# Nanobody design against a Pseudobutyrivibrio PepSY-type protein

The target was a peptidase propeptide and YPEB domain-containing protein from Pseudobutyrivibrio, possibly one domain of it.

Target sequence: MKNNFASTFTSFNSLFANMVNRITEEKALRIVLSNLGYSEEEIQYSSVRGTTGEKVYDVKVIADGEAYYYTIDMTTGKCSLKNIVFA

Starting nanobody, numbered sequentially along the chain: QVQLQESGGGLVQAGDSLRLSCAASGRTSGISVMGWFRQAPGKEREFVAASSRVNLYADSVKGRFTISRNNAKNTVYLQMNSLKPEDTAVYYCVAAERRRSGAVTPPEAYDYWGQGTQVTVSS

Predicted starting complex, target first:
Amino acid sequence: MKNNFASTFTSFNSLFANMVNRITEEKALRIVLSNLGYSEEEIQYSSVRGTTGEKVYDVKVIADGEAYYYTIDMTTGKCSLKNIVFA
Amino acid sequence: QVQLQESGGGLVQAGDSLRLSCAASGRTSGISVMGWFRQAPGKEREFVAASSRVNLYADSVKGRFTISRNNAKNTVYLQMNSLKPEDTAVYYCVAAERRRSGAVTPPEAYDYWGQGTQVTVSS
């Protein structure tokens, strides 16, 4: 008979480790602002979106009449610019 | 009006590097973004890179190509490393005015186009 405690404990530990190792939305935004060279006071709008099933945050920043679209790896913080849109 | 002049194209071997240059002249004060497109025979124009406050690259060239600008000279450069036969194309310098709206990746975003410079990468 399989040990249900060991299986449940392993699943819980994996979920907990993912939650603990995931960078915050606030840190994701700070990474993007650092990449752009903006302070928080210089931007007109920002949003950070991420779902449990995805591996990246989608980050949008509007400053100086331009919209910048990034993805940030939820675990590593790898910063990738995906698009620039003039407003 | 703005005129764009590319230079630096040529024939190279796979794995080689090339550096393209593009100088803008004329009424350049309104230019907010400069960049590069390419067109291989029988294919549509493809976004390569754009430079504004930050640099945007097509996924196919990211990590191999580097765009840079010298704003004092109104010149944009494309450093192309680790060239592949798939990079063979005519490379066009492009520029857009600040008043433009929309994304920077479609070719319709750009007001000004150079004549193009041929890059050929043999295997």

The structures and effects described here are predictions from a structural model and have not been verified by experiment.

## 1. V33→K

Predicted binding was essentially unchanged by V33→K in CDR1. Valine rested against the target's F86, and lysine kept that contact, probably through the hydrocarbon part of its side chain. The binder's S52 also picked up a hydrogen bond to target E66, with no net benefit. The starting nanobody remained the current lead.

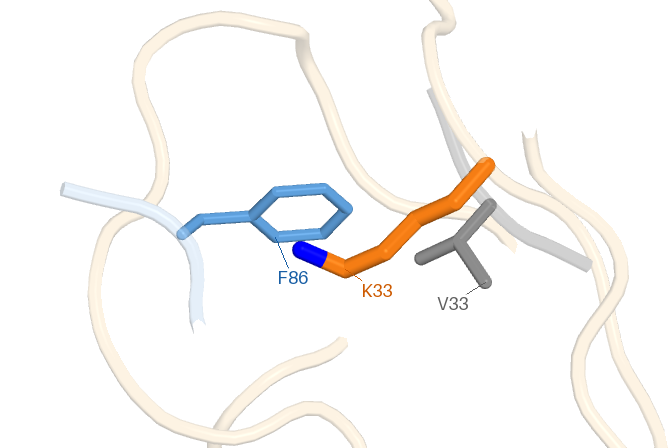
V33→K beside target F86, with the old side chain in gray, the new one in orange and the target's residues in blue. Only one of the repeated predictions is pictured each time, with dashes for its possible hydrogen bonds; the text goes by what most predictions agree on, which may be fewer bonds.

## 2. S52→K/R53→T

The CDR2 pair S52→K/R53→T reduced predicted binding and was dropped. S52 had only grazed target E66 and I84, but R53 had lain against target Y38 and hydrogen-bonded both to it and to the backbone of L36 and G37. The mutant could not be placed reliably on the target. Threonine is probably too short to replace arginine's contacts, although the lysine may also have contributed to the loss.

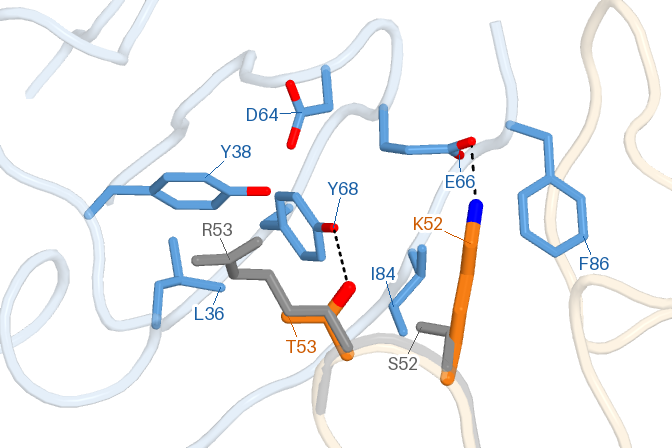
S52→K/R53→T with target L36, Y38, D64, E66, Y68, I84 and F86.

## 3. N55→R

N55→R, also in CDR2, gave a predicted loss and was not kept. Asparagine made only marginal contact with target L81, yet with arginine the model found no dependable binding arrangement. That small contact does not explain the result, though a long, positive side chain may be hard to accommodate in this part of the loop.

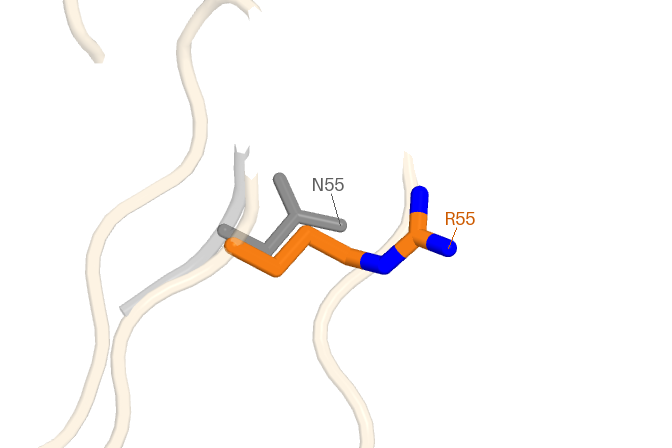
N55→R, with no target residue near enough to appear.

## 4. L56→V/S101→L

With L56→V/S101→L, predicted binding was reduced, so the current lead stood. L56 in CDR2 had nestled against L81, K82 and N83 on a target strand, while S101 in CDR3 just brushed target F86 and A87. The new complex was too uncertain to read contacts from. The shorter valine may have covered less of the strand, but its effect could not be separated from that of L101.

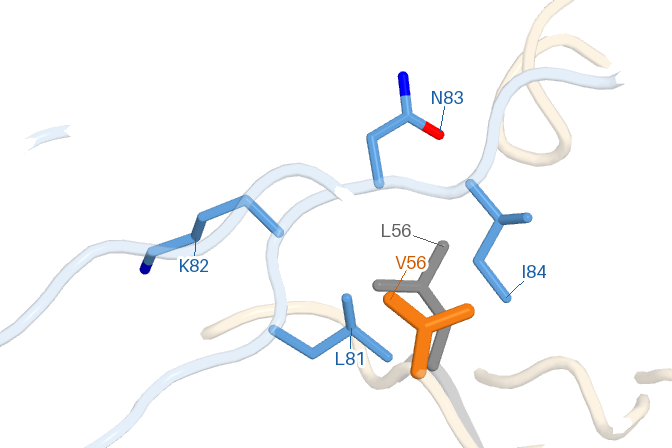
The L56→V mutation with target L81, K82, N83 and I84.

## 5. L56→I/S101→G

L56→I/S101→G led to a predicted loss and was set aside. No trustworthy placement emerged to compare with L56's fit against target L81 to N83 or S101's light touch on F86 and A87. Isoleucine matches leucine in size but branches nearer the backbone, which could spoil a close fit. Glycine could also have loosened CDR3, so either mutation might have been responsible.

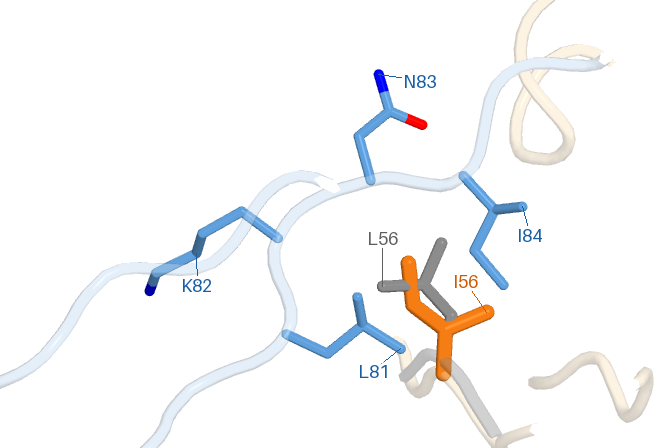
The L56→I mutation with target L81, K82, N83 and I84.

## 6. P107→S/D111→K

Predicted binding fell with P107→S/D111→K in CDR3, and neither mutation was carried forward. Neither original residue had a persistent contact with the target, yet the mutant's position became uncertain. The contacts offer no explanation. Removing a rigid proline or reversing a charge might have disturbed the shape of the loop.

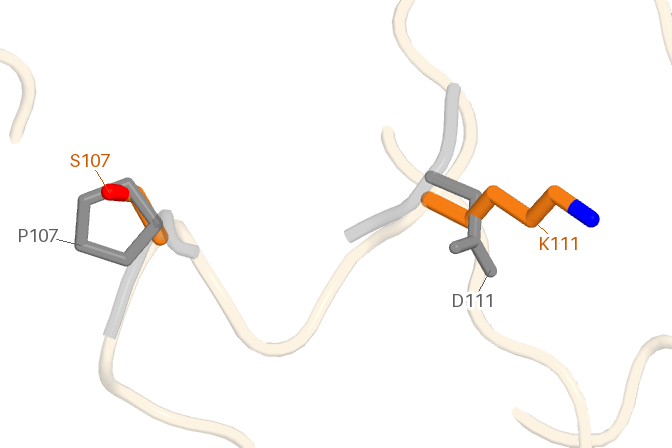
P107→S/D111→K, with no target residue within drawing distance.

## 7. N55→S

N55→S left predicted binding about the same, and the current lead was retained. Serine skimmed target L81 just as asparagine had. Unlike arginine, this small polar residue was tolerated, suggesting that the asparagine amide itself contributed little.

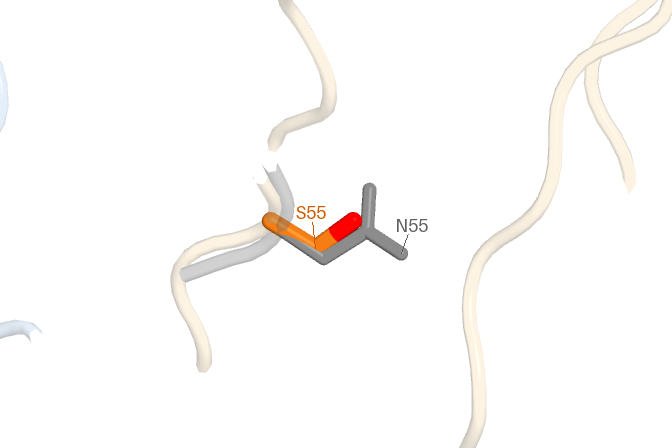
N55→S, shown without target residues because none is close enough.

## 8. N55→D

There was no clear predicted gain or loss from N55→D, which was not adopted. Aspartate is close to asparagine in shape and kept the same faint contact with target L81. The three substitutions together suggested that position 55 accepted compact polar residues, neutral or acidic, more readily than a long basic one.

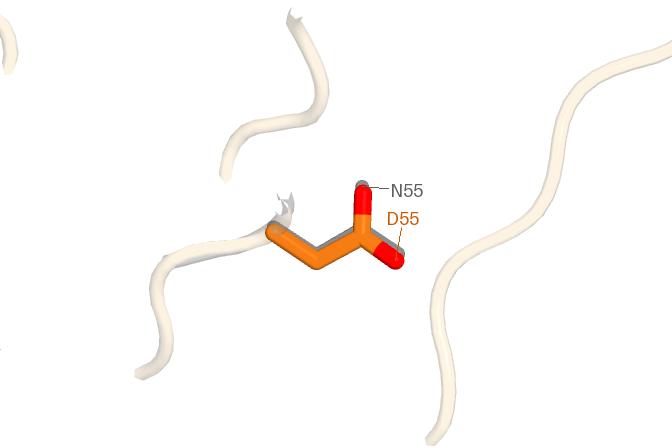
N55→D, with no target residue close enough to be included.

## 9. L56→M

L56→M reduced predicted binding and was discarded. Leucine had fitted against target L81, K82 and N83, whereas the methionine variant had no well-defined position on the target. Because this mutation came alone, it showed that a hydrophobic side chain of similar size was not sufficient. A preference for leucine's particular branched shape would also fit the losses in the designs carrying valine and isoleucine.

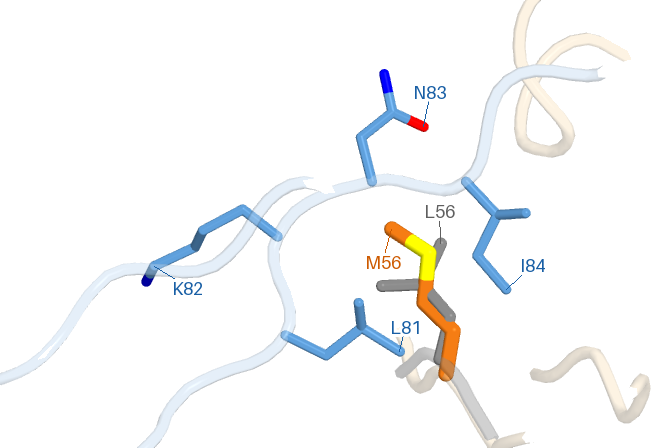
L56→M alongside target L81, K82, N83 and I84.

## 10. A103→S/V104→I

A103→S/V104→I in CDR3 improved predicted binding and became the current lead. Alanine had sat loosely beside target N83, I84 and V85, and serine's hydroxyl added the capacity for polar contact: S103 hydrogen-bonded to N83. I104 preserved valine's backbone-to-backbone hydrogen bond with target I84 and its side-chain contacts with I84 and F86. The new bond, a fuller hydrophobic fit from isoleucine's extra carbon, or both could account for the gain.

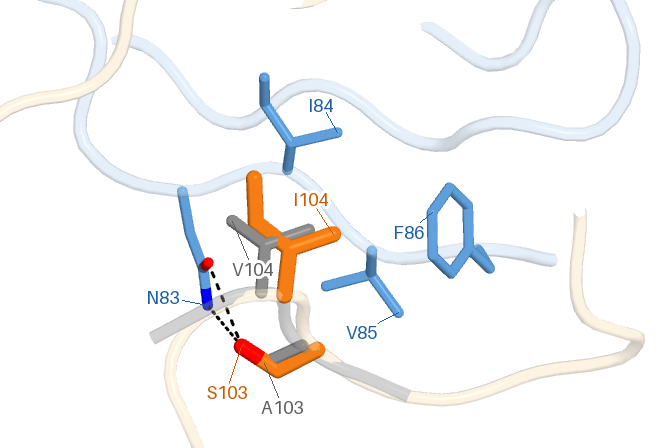
A103→S/V104→I with target N83, I84, V85 and F86.

## 11. E97→V

A predicted gain followed E97→V in CDR3, and the mutation joined the current lead. Glutamate had been at the fringe of target F86, while valine made no consistent target contact. The gain was therefore not explained by a new interaction. Removing a charge near a hydrophobic patch, or steadying the base of the loop, may have helped indirectly.

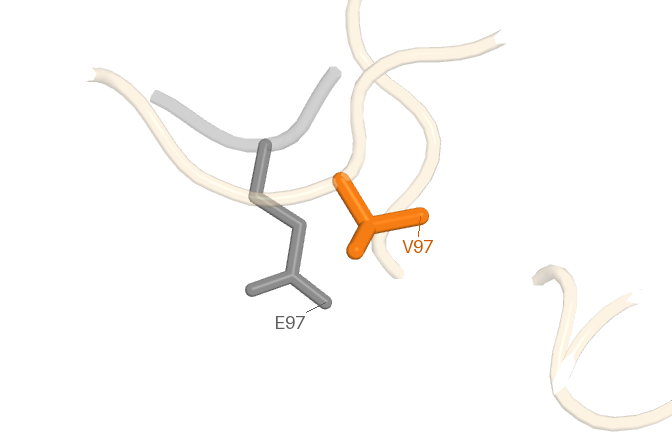
E97→V, with no target residue near enough to be shown.

## 12. R98→K

With R98→K in CDR3, predicted binding stayed level, and the current lead kept its arginine. Neither side chain engaged the target in a sustained way. Exchanging one long, positive residue for another outside the contact surface apparently mattered little.

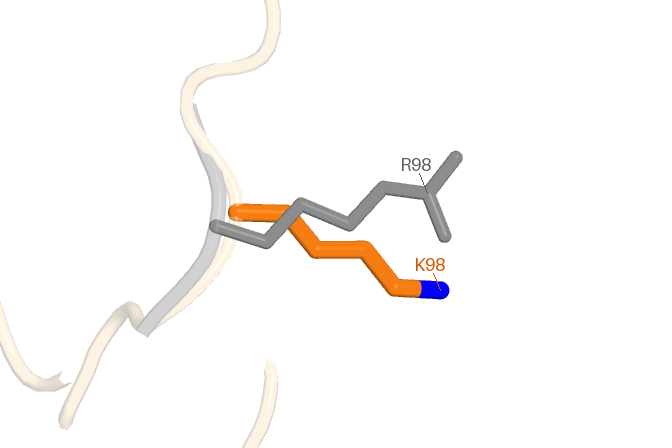
R98→K, with no target residue in drawing range.

## 13. S52→D

S52→D in CDR2 improved predicted binding and was added to the current lead. Serine had made slight contact with target E66 and I84, and aspartate placed a negative charge close to the equally negative E66. That would ordinarily be repulsive, so the contacts do not explain the gain. An effect on the binder's own loops is possible but was not established.

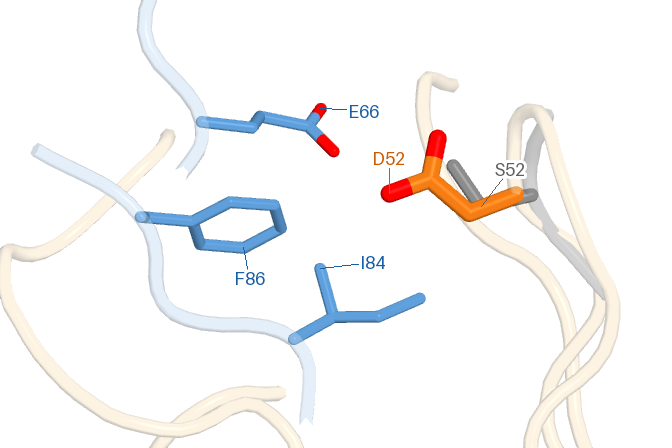
S52→D with target E66, I84 and F86.

## 14. V54→T

V54→T in CDR2 caused a large predicted loss and was rejected. Valine had been seated among L36 from a target helix and Y68 and L81 from the target's strands. With threonine, the model could no longer settle on a complex. The two residues have nearly the same shape, but threonine replaces a methyl group with a hydroxyl, which was probably costly to bury in this hydrophobic site.

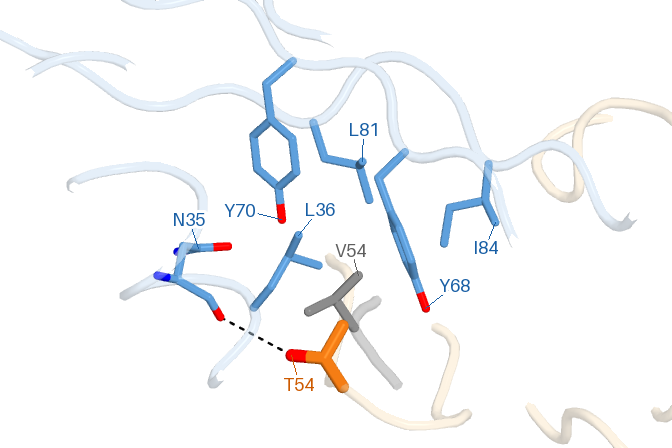
V54→T among target N35, L36, Y68, Y70, L81 and I84.

## 15. S103→K

Predicted binding was sharply reduced by S103→K in CDR3, so serine stayed. S103 had hydrogen-bonded to target N83, and the lysine variant gave no reliable binding geometry. Loss of that bond was unlikely to be the whole cause, because earlier designs had formed a complex with alanine here. More plausibly, a long, charged side chain did not fit where CDR3 ran close against the target strand.

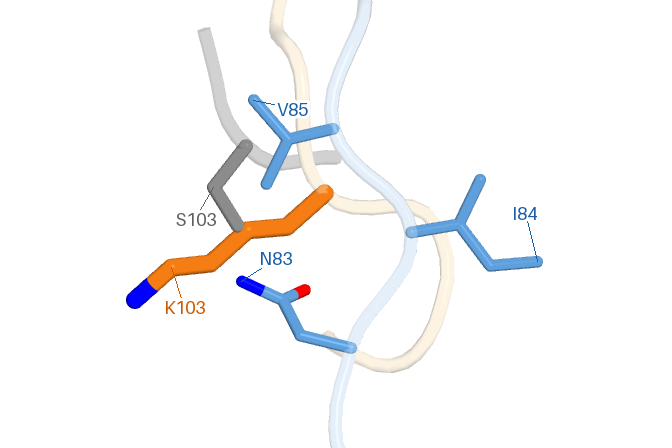
S103→K next to target N83, I84 and V85.

## 16. I104→Y

I104→Y in CDR3 produced a large predicted loss, leaving the current lead in place. Isoleucine had combined a backbone hydrogen bond to target I84 with hydrophobic contacts to I84 and F86. How the tyrosine variant would sit was unclear. Valine and isoleucine are both compact, β-branched residues suited to strand pairing, whereas the bulky ring may have crowded the site and pushed the backbones apart.

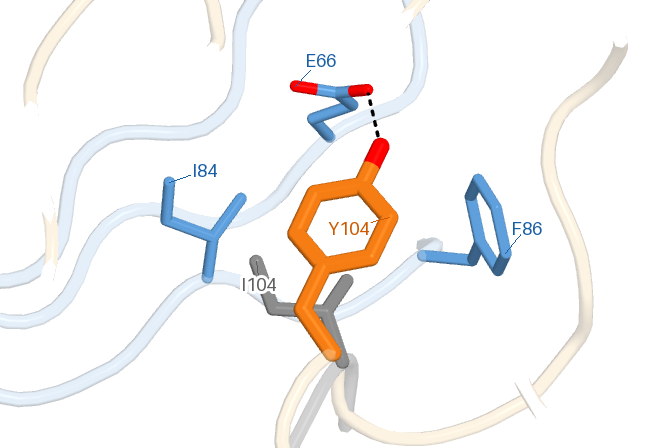
I104→Y with target E66, I84 and F86.

## 17. S101→R

S101→R in CDR3 brought a predicted gain and became part of the current lead. Like serine, arginine only brushed target F86 and A87, but the binder's A96 now lay against F86. The benefit may have come from a small rearrangement of CDR3 around that ring. Position 101 evidently had room for a large side chain, though the leucine and glycine tried earlier remained hard to judge because both had accompanied L56 mutations.

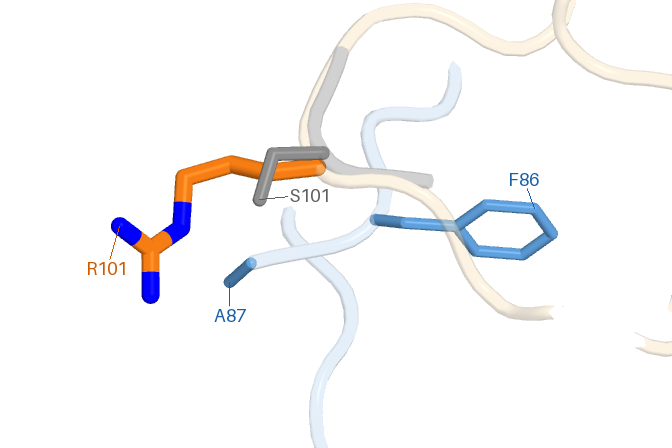
S101→R near target F86 and A87.

## The resulting nanobody

The best design carried S52→D/E97→V/S101→R/A103→S/V104→I. Its predicted binding was greatly improved over the start, and its interface was modelled with confidence.

Final sequence: QVQLQESGGGLVQAGDSLRLSCAASGRTSGISVMGWFRQAPGKEREFVAASDRVNLYADSVKGRFTISRNNAKNTVYLQMNSLKPEDTAVYYCVAAVRRRRGSITPPEAYDYWGQGTQVTVSS

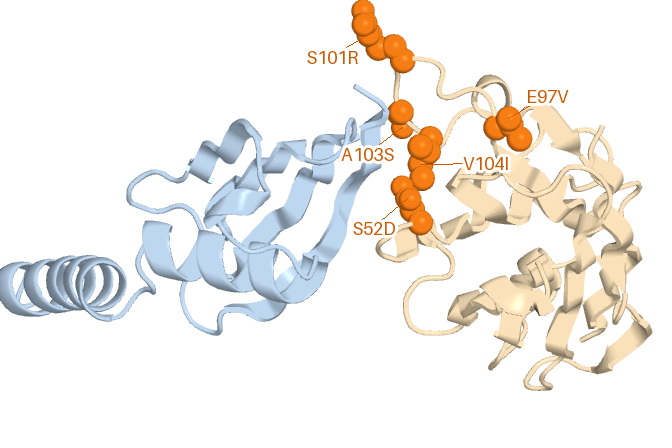
The whole final complex, with the target in pale blue, the binder in pale orange and side chains that differ from the start as orange spheres.

## What the predictions favored against this target

The predictions favored a binder that paired with the target's C-terminal strand. Binder G102 and I104 made backbone hydrogen bonds to target F86 and I84, and binder V33, A96, R99 and I104 surrounded the F86 ring. Position 103 suited a small residue and 104 a compact, branched hydrophobic one, with serine and isoleucine the better pair tested.

In CDR2, the model preferred nonpolar V54 against target L36, Y68 and L81, and leucine at 56 along target L81 to I84. Two binder arginines supplied polar contacts in the final complex. R53 hydrogen-bonded to target L36, G37 and Y38 and formed a salt bridge with D64. R99, which was never mutated, bonded to the backbone of target G65 and formed a salt bridge with E66.

Aspartate at binder position 52, valine at 97 and arginine at 101 were also favored, without an obvious direct interaction to explain them. Nearby like charges were tolerated, both binder D52 by target E66 and framework K62 by target K82.

The predictions argued most strongly against a polar group at binder position 54, a long charged side chain at 103 and a bulky aromatic at 104. They also disfavored arginine at 55, methionine at 56, and the paired changes that removed R53, L56, or P107 and D111.